User: The target is thiopurine S-methyltransferase from Bacteroidota.

Target sequence: MNLSADAWDERYTNNDIAWDLGEVSSPLKAYFDQLENKEIKILIPGGGNSHEAAYLFENGFKNIWVVDLSETAIGNIQKRIPEFPPSQLIQGDFFNMDDVFDLIIEQTFFCAINPNLRADYTTKMHHLLKSKGKLVGVLFNVPLNTNKPPFGGDKSEYLEYFKPFFIIKKMEACYNSFGNRKGRELFVILRSK

Starting minibinder: LREEIREVEAKMRDLRQRLLTIPDDDDDDDAGVVERRRERRARLRADLAFYERRYRFLVRQSQ

Predicted complex (target, then binder):
């Protein structure tokens, strides 16, 4: 399988993006609407067209950072939101980032990386979060593909990855998943140790 | 009637999600932050209770 920057960029160029809901994920919207401190530094890795970044920016969060392998996906965000600071839209590899964030938002990135990288994902997330920083998002809780994205998983597998590095504040089925995601998503709130 | 039931179900799902994701209190949080979270939780619970009663009423009418 080809998970390279060029492969992902080709998918965005060809509008082959079935994972894109066209709007902010409803479980994440419910979480974002309850955040009071708009000064926090937020990372959205593998954000793609990132309707989540757009939603947060439109709601007054100004310290939002997006990293994605696809130059086309990054460009799409800038076109939709010309006021978005371009220095905070990073074309690059998440695993090469070296920074510190208050909050990292996970949606459709974990299921898109090679499963061999899931342990590295976890240690990288811990490294990128300040003490008591949070990893928050949705993970699929169903079998999916085995040889191409999206890759599935389940709660017991995820606990094995995350417990060494995170306090599990929430890992529970979403109540308000959108459309065909109903019954398939866990909402996670993980506090960095 | 069915459309109204579906709308009430959607409102209940959103309210349950918001209750699930209210930030936990931290020992370092000031009293104002803690009180605002308590008030928000109470409002969400009251709204959810309203829609749960409305849901039960609408379901009875459909039988």
């Amino acid at each position: 399988m080809n998970l390279s920057a060029d492969a992902w960029d080709e998918r965005y160029t060809n509008n082959d993006i079935a994972w894109d809901l066209g709007e902010v994920s409803s479980p994440l919207k419910a979480y974002f609407d309850q955040l009071e401190n708009k000064e926090i530094k937020i990372l959205i890795p593998g954000g793609g067209n990132s309707h989540e970044a757009a939603y947060l920016f439109e709601n007054g969060f100004k310290n939002i950072w997006v990293v994605d392998l696809s130059e086309t996906a990054i460009g799409n965000i800038q076109k939709r939101i010309p006021e978005f600071p371009p220095s905070q839209l990073i074309q690059g590899d998440f695993f090469n980032m070296d920074d510190v964030f208050d909050l990292i938002i996970e949606q459709t990135f974990f299921c898109a990386i090679n499963p061999n990288l899931r342990a590295d994902y976890t240690t990288k997330m811990h490294h990128l979060l300040k003490s008591k920083g949070k990893l928050v998002g949705v993970l699929f809780n169903v079998p999916l593909n085995t040889n191409k994205p999206p890759f599935g998983g389940d709660k017991s597998e995820y606990l094995e990855y995350f417990k060494p590095f995170f306090i599990i504040k929430k890992m529970e089925a979403c109540y308000n998943s959108f459309g065909n995601r109903k019954g398939r998503e866990l909402f996670v709130i993980l506090r960095s140790k | 009637l069915r459309e109204e039931i579906r709308e009430v179900e959607a409102k209940m799902r959103d309210l349950r999600q918001r209750l699930l994701t209210i930030p936990d209190d931290d020992d370092d949080d000031d009293a104002g932050v803690v009180e605002r979270r308590r008030e928000r939780r109470a409002r969400l619970r009251a709204d959810l209770a309203f829609y749960e009663r409305r849901y039960r009423f609408l379901v009875r009418q459909s039988q």

Model: All structures and binding effects discussed here are predictions, not measurements.

User: What happens with alanine in place of the binder's Thr21 and tyrosine in place of Val33?

Model: Predicted binding is improved, making this the current lead. In helix 1, residue 21 gives up a hydrogen bond to target Gln34 but adds Ala30 to its contacts with Tyr31 and Phe187. Binder Leu20 now reaches that phenylalanine too, suggesting a closer nonpolar fit. In helix 2, Tyr33 meets target Glu36, where valine has no lasting contact. Either mutation could be responsible.

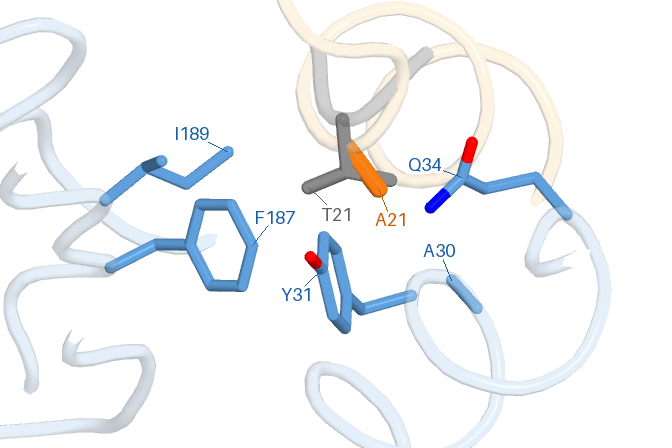
Alanine in place of Thr21 near target Ala30, Tyr31 and Phe187, with the old side chain gray, the new orange and target residues blue. Each close-up shows one of several predicted models, with close polar atoms joined by dashes; the text follows the consensus of the predictions, so the two can differ.

User: And glutamine in place of Asp14?

Model: Predicted binding is essentially unchanged, so the lead stays. This helix 1 position loses its hydrogen bond to target Asn176, perhaps offset by a new one between the binder's Arg18 backbone and target Gln34.

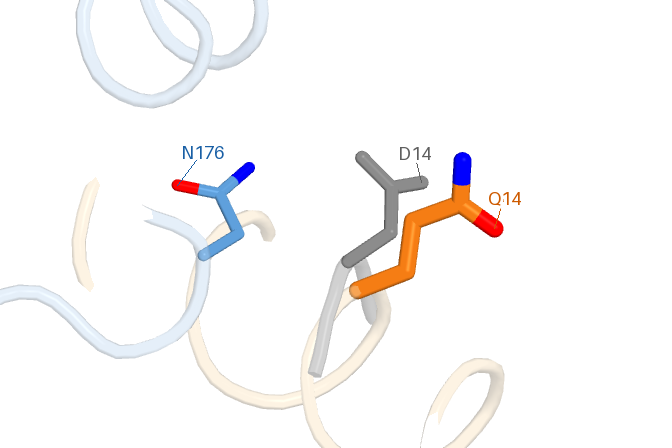
Glutamine in place of Asp14, beside target Asn176.

User: What about alanine in place of Asp14, with proline in place of Ala21?

Model: This design is expected to be a much weaker binder and is set aside. No reliable bound arrangement emerges. Proline may distort the end of helix 1, where alanine rests against target Ala30, Tyr31 and Phe187. Ala14 also cannot make aspartate's hydrogen bond, and the two effects are not separated.

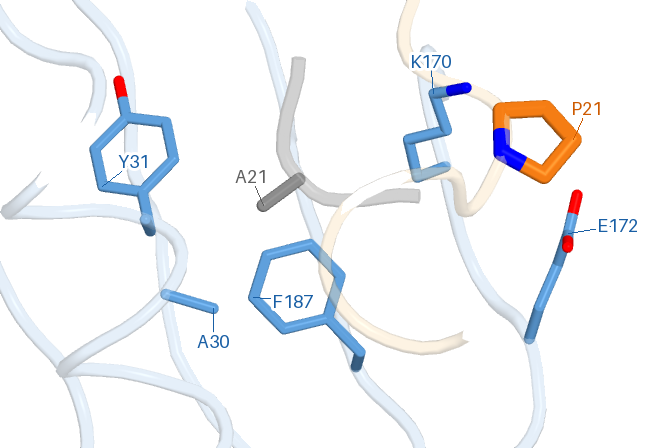
Proline in place of Ala21, overlaid on the lead's pose near target Ala30, Tyr31 and Phe187.

User: How does lysine in place of Asp26 fare?

Model: It is computed to be strongly unfavorable and is not kept. In the lead, this loop aspartate forms a salt bridge with target Arg191. The variant's placement is uncertain, but reversing the charge plausibly turns attraction into repulsion.

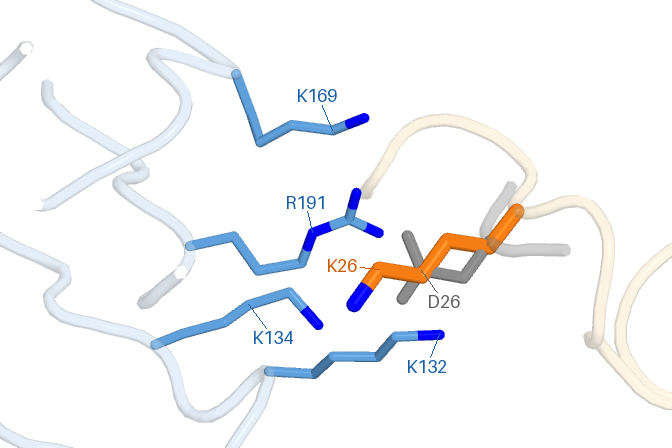
Lysine in place of Asp26, overlaid on the lead's pose near target Lys169 and Arg191.

User: What does phenylalanine in place of Gln17 do?

Model: Predicted binding is reduced, so glutamine stays. From helix 1, it lies against target Pro27, Ala30 and Asn176 and hydrogen-bonds to the backbone of Tyr175. A phenyl ring cannot supply that bond and may be too bulky, though the variant has no dependable pose to confirm this.

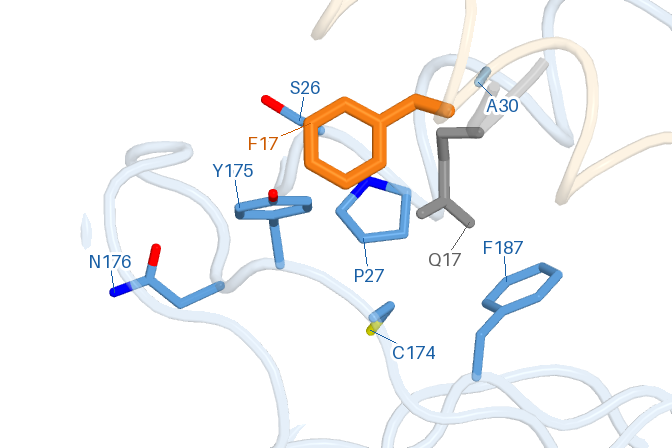
Phenylalanine in place of Gln17, among target Pro27, Ala30, Tyr175 and Asn176.

User: And tyrosine in place of Leu20, with serine in place of Ala21?

Model: Predicted binding is sharply reduced, and the lead stands. The original helix 1 pair covers a patch including target Ala30, Tyr31, Tyr175 and Phe187, whereas this design cannot be placed with confidence. Tyrosine may crowd the site, or serine may bury an unpaired hydroxyl.

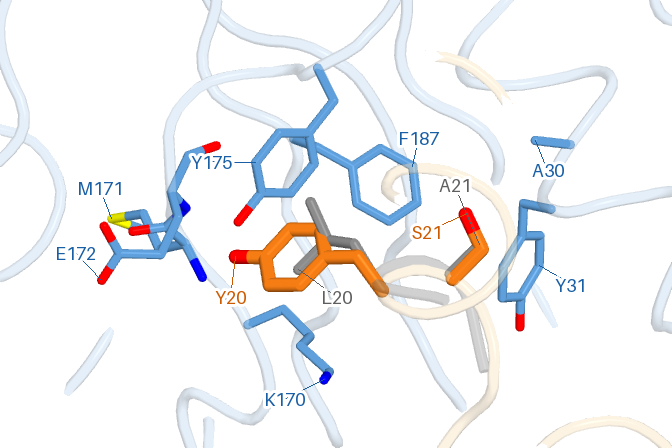
Tyrosine in place of Leu20 and serine in place of Ala21, near target Tyr31, Tyr175 and Phe187.

User: What about glutamate in place of Leu20, alone?

Model: A far weaker binder is expected, so leucine is retained. Leucine touches target Lys170, Glu172, Tyr175 and Phe187. Glutamate yields no trustworthy pose, probably because its charge is costly to bury beside aromatic rings and is repelled by Glu172.

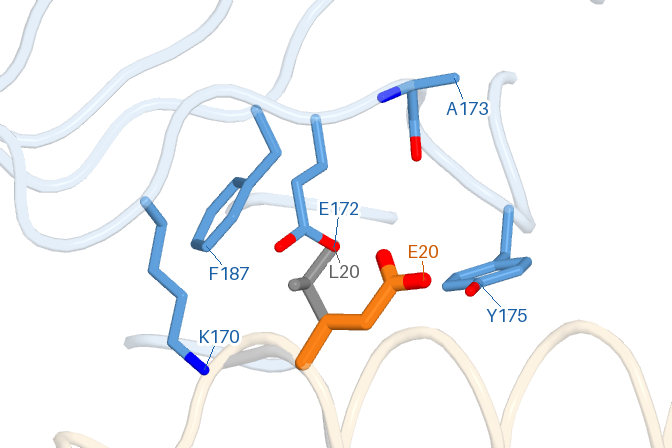
Glutamate in place of Leu20, overlaid on the lead's pose near target Glu172, Tyr175 and Phe187.

User: How about asparagine in place of Asp24 and leucine in place of Arg36?

Model: The pair is computed to be about neutral and is not adopted. In the loop, residue 24 trades its salt bridge with target Lys170 for a hydrogen bond. In helix 2, residue 36 trades its bridge with target Glu36 for packing. Keeping both partners may make up for the missing charges.

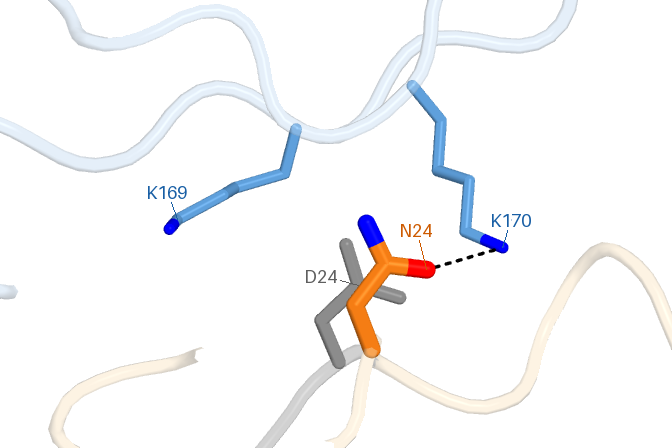
Asparagine in place of Asp24, near target Lys169 and Lys170.

User: What follows from lysine in place of Arg18 and threonine in place of Ala21?

Model: These helix 1 mutations are computed to be unfavorable, and both are dropped. Lys18 keeps arginine's contact with target Ala30 and adds Gln34. Thr21 regains its hydrogen bond to target Gln34 but leaves Ala30, while binder Leu20 loses target Phe187. This suggests that close packing matters more than that bond, although lysine may contribute to the loss.

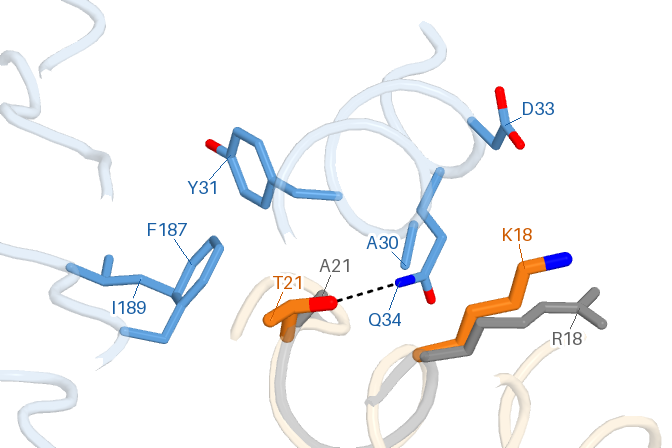
Lysine in place of Arg18 and threonine in place of Ala21, near target Ala30, Gln34 and Phe187.

User: And alanine in place of Arg13?

Model: Predicted binding is improved, and this design becomes the current lead. The helix 1 arginine touches target Tyr175 and Asn176 but sits near the positive Lys182. Alanine keeps only the Asn176 contact, so relief of repulsion may outweigh the lost packing. Binder Arg18 also regains a salt bridge with target Asp33.

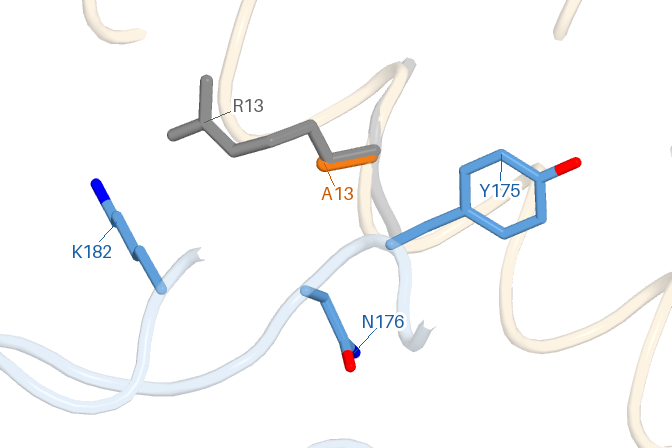
Alanine in place of Arg13, near target Tyr175, Asn176 and Lys182.

User: What does glutamate in place of Asp28 do?

Model: It leaves predicted binding about the same, so aspartate stays. Either loop acid forms a salt bridge with target Lys132, and the longer side chain's extra packing brings no evident benefit.

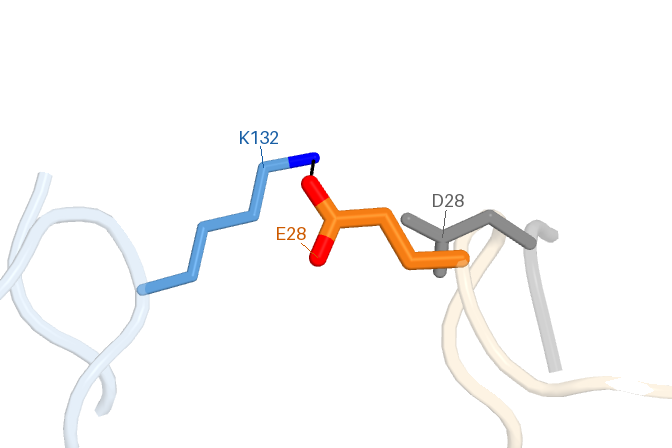
Glutamate in place of Asp28, beside target Lys132.

User: And glycine in place of Arg18?

Model: Predicted binding is practically unchanged, and the lead holds. Glycine only grazes target Ala30 and loses the salt bridge to Asp33. It also removes a positive charge from helix 1 near target Lys29, so the effects may cancel.

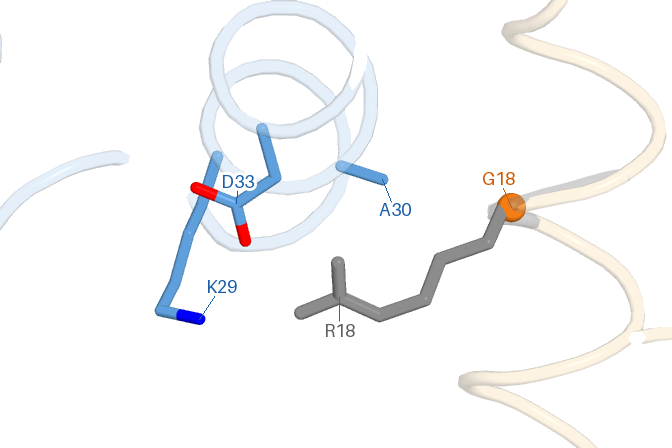
Glycine in place of Arg18, near target Lys29, Ala30 and Asp33.

User: How does proline in place of Asp25 fare?

Model: This design is expected to be a stronger binder and takes over as the current lead. The loop aspartate has no lasting target contact, and proline merely brushes target Lys169. However, binder Asp26 gains a salt bridge with that lysine and packing against target Arg191, while binder Arg37 hydrogen-bonds to the target's Gln34 backbone. Proline restricts backbone motion and may hold the loop in a useful shape.

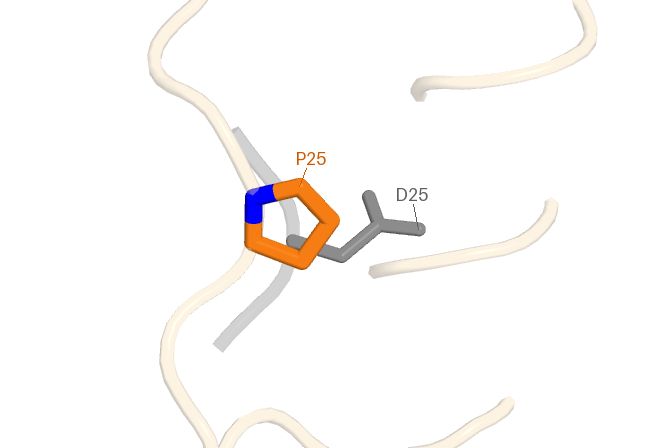
Proline in place of Asp25, with no target residue near enough to show.

User: What about alanine in place of Glu39 and tyrosine in place of Phe57?

Model: Together they are computed to be favorable, and both enter the current lead. Neither helix 2 position steadily touches the target before or after, so the contacts do not explain the gain or say which mutation matters.

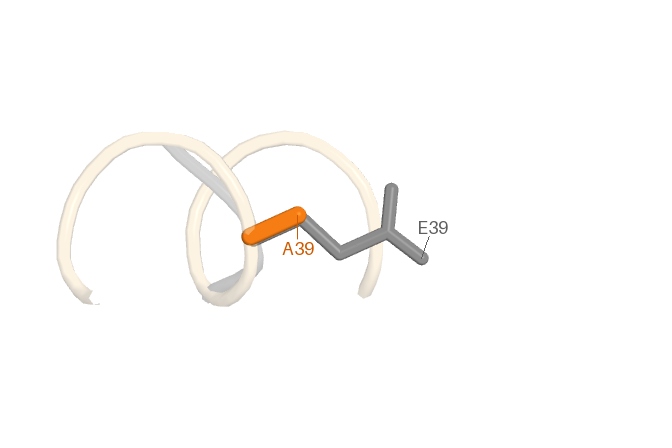
Alanine in place of Glu39, with no target residue close by.

User: And alanine in place of Arg56?

Model: The computed effect is roughly neutral, so arginine remains. That fits a helix 2 position where neither side chain engages the target.

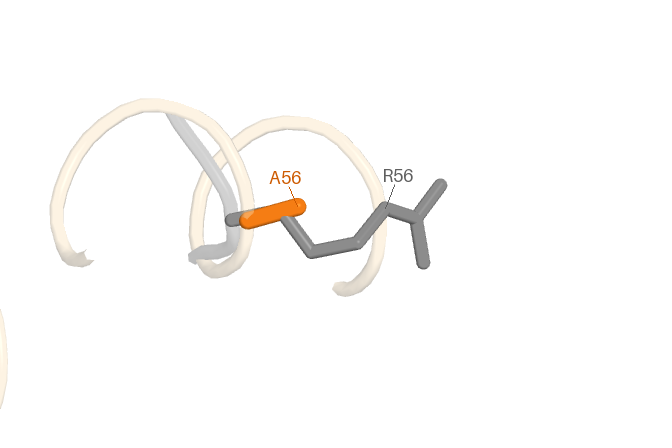
Alanine in place of Arg56, with the target too distant to draw.

User: What happens with leucine in place of both Ile22 and Arg37?

Model: Predicted binding is reduced, and neither mutation is kept. Loop residue 22 still rests on target Gln34. In helix 2, Leu37 loses arginine's salt bridge with target Glu36 and its hydrogen bond to the Gln34 backbone. That seems the likelier cause, though the mutations are not separated and binder Asp26 also loses its bridge to target Arg191.

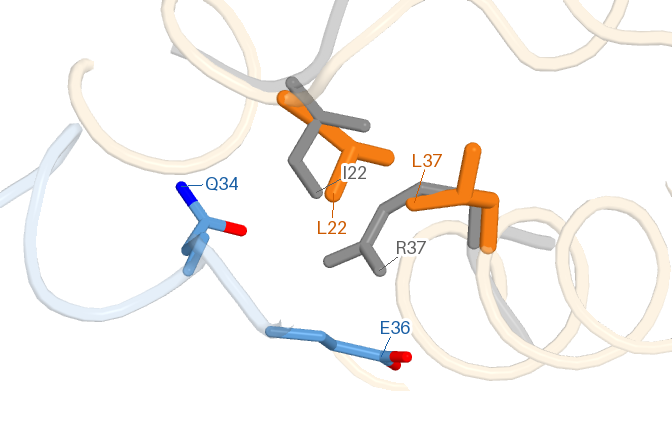
Leucine in place of Ile22 and Arg37, near target Gln34 and Glu36.

User: Which design is best overall?

Model: The current lead, whose predicted binding is greatly improved over the start, with a confidently modelled interface. It carries Ala13, Ala21, Pro25, Tyr33, Ala39 and Tyr57.

Final sequence: LREEIREVEAKMADLRQRLLAIPDPDDDDDAGYVERRRARRARLRADLAFYERRYRYLVRQSQ

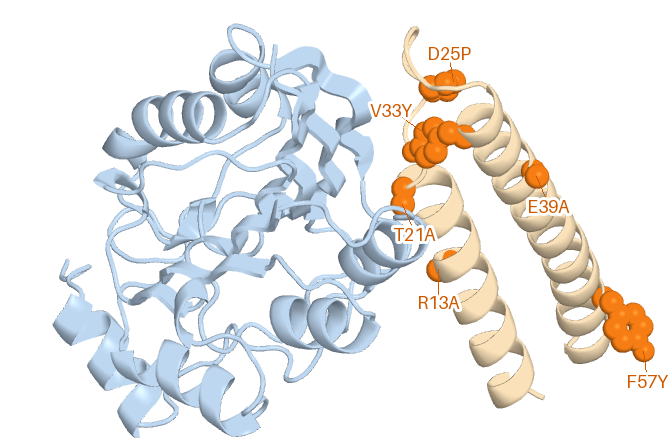
The final complex, with the target pale blue, the binder pale orange and side chains that differ from the start as orange spheres.

User: What does this target want from a binder?

Model: The predictions favor a closely fitting helix 1: glutamine at 17 to bond with the target's Tyr175 backbone, leucine at 20 against target Tyr175 and Phe187, and probably alanine at 21 against target Ala30 and Tyr31. At 13, near target Lys182, they prefer alanine to arginine.

In the loop, they favor proline at 25 and an acid at 26 facing target Lys169 and Arg191, with either acid serving at 28. In helix 2, arginine at 37 appears to suit target Gln34 and Glu36. Binder positions 14, 18 and 56 tolerate some change.

They argue against a positive charge at 26, a negative charge at 20 and phenylalanine at 17. Tyrosine at 20 and proline, serine or threonine at 21 also look best avoided, though that evidence comes only from paired mutations.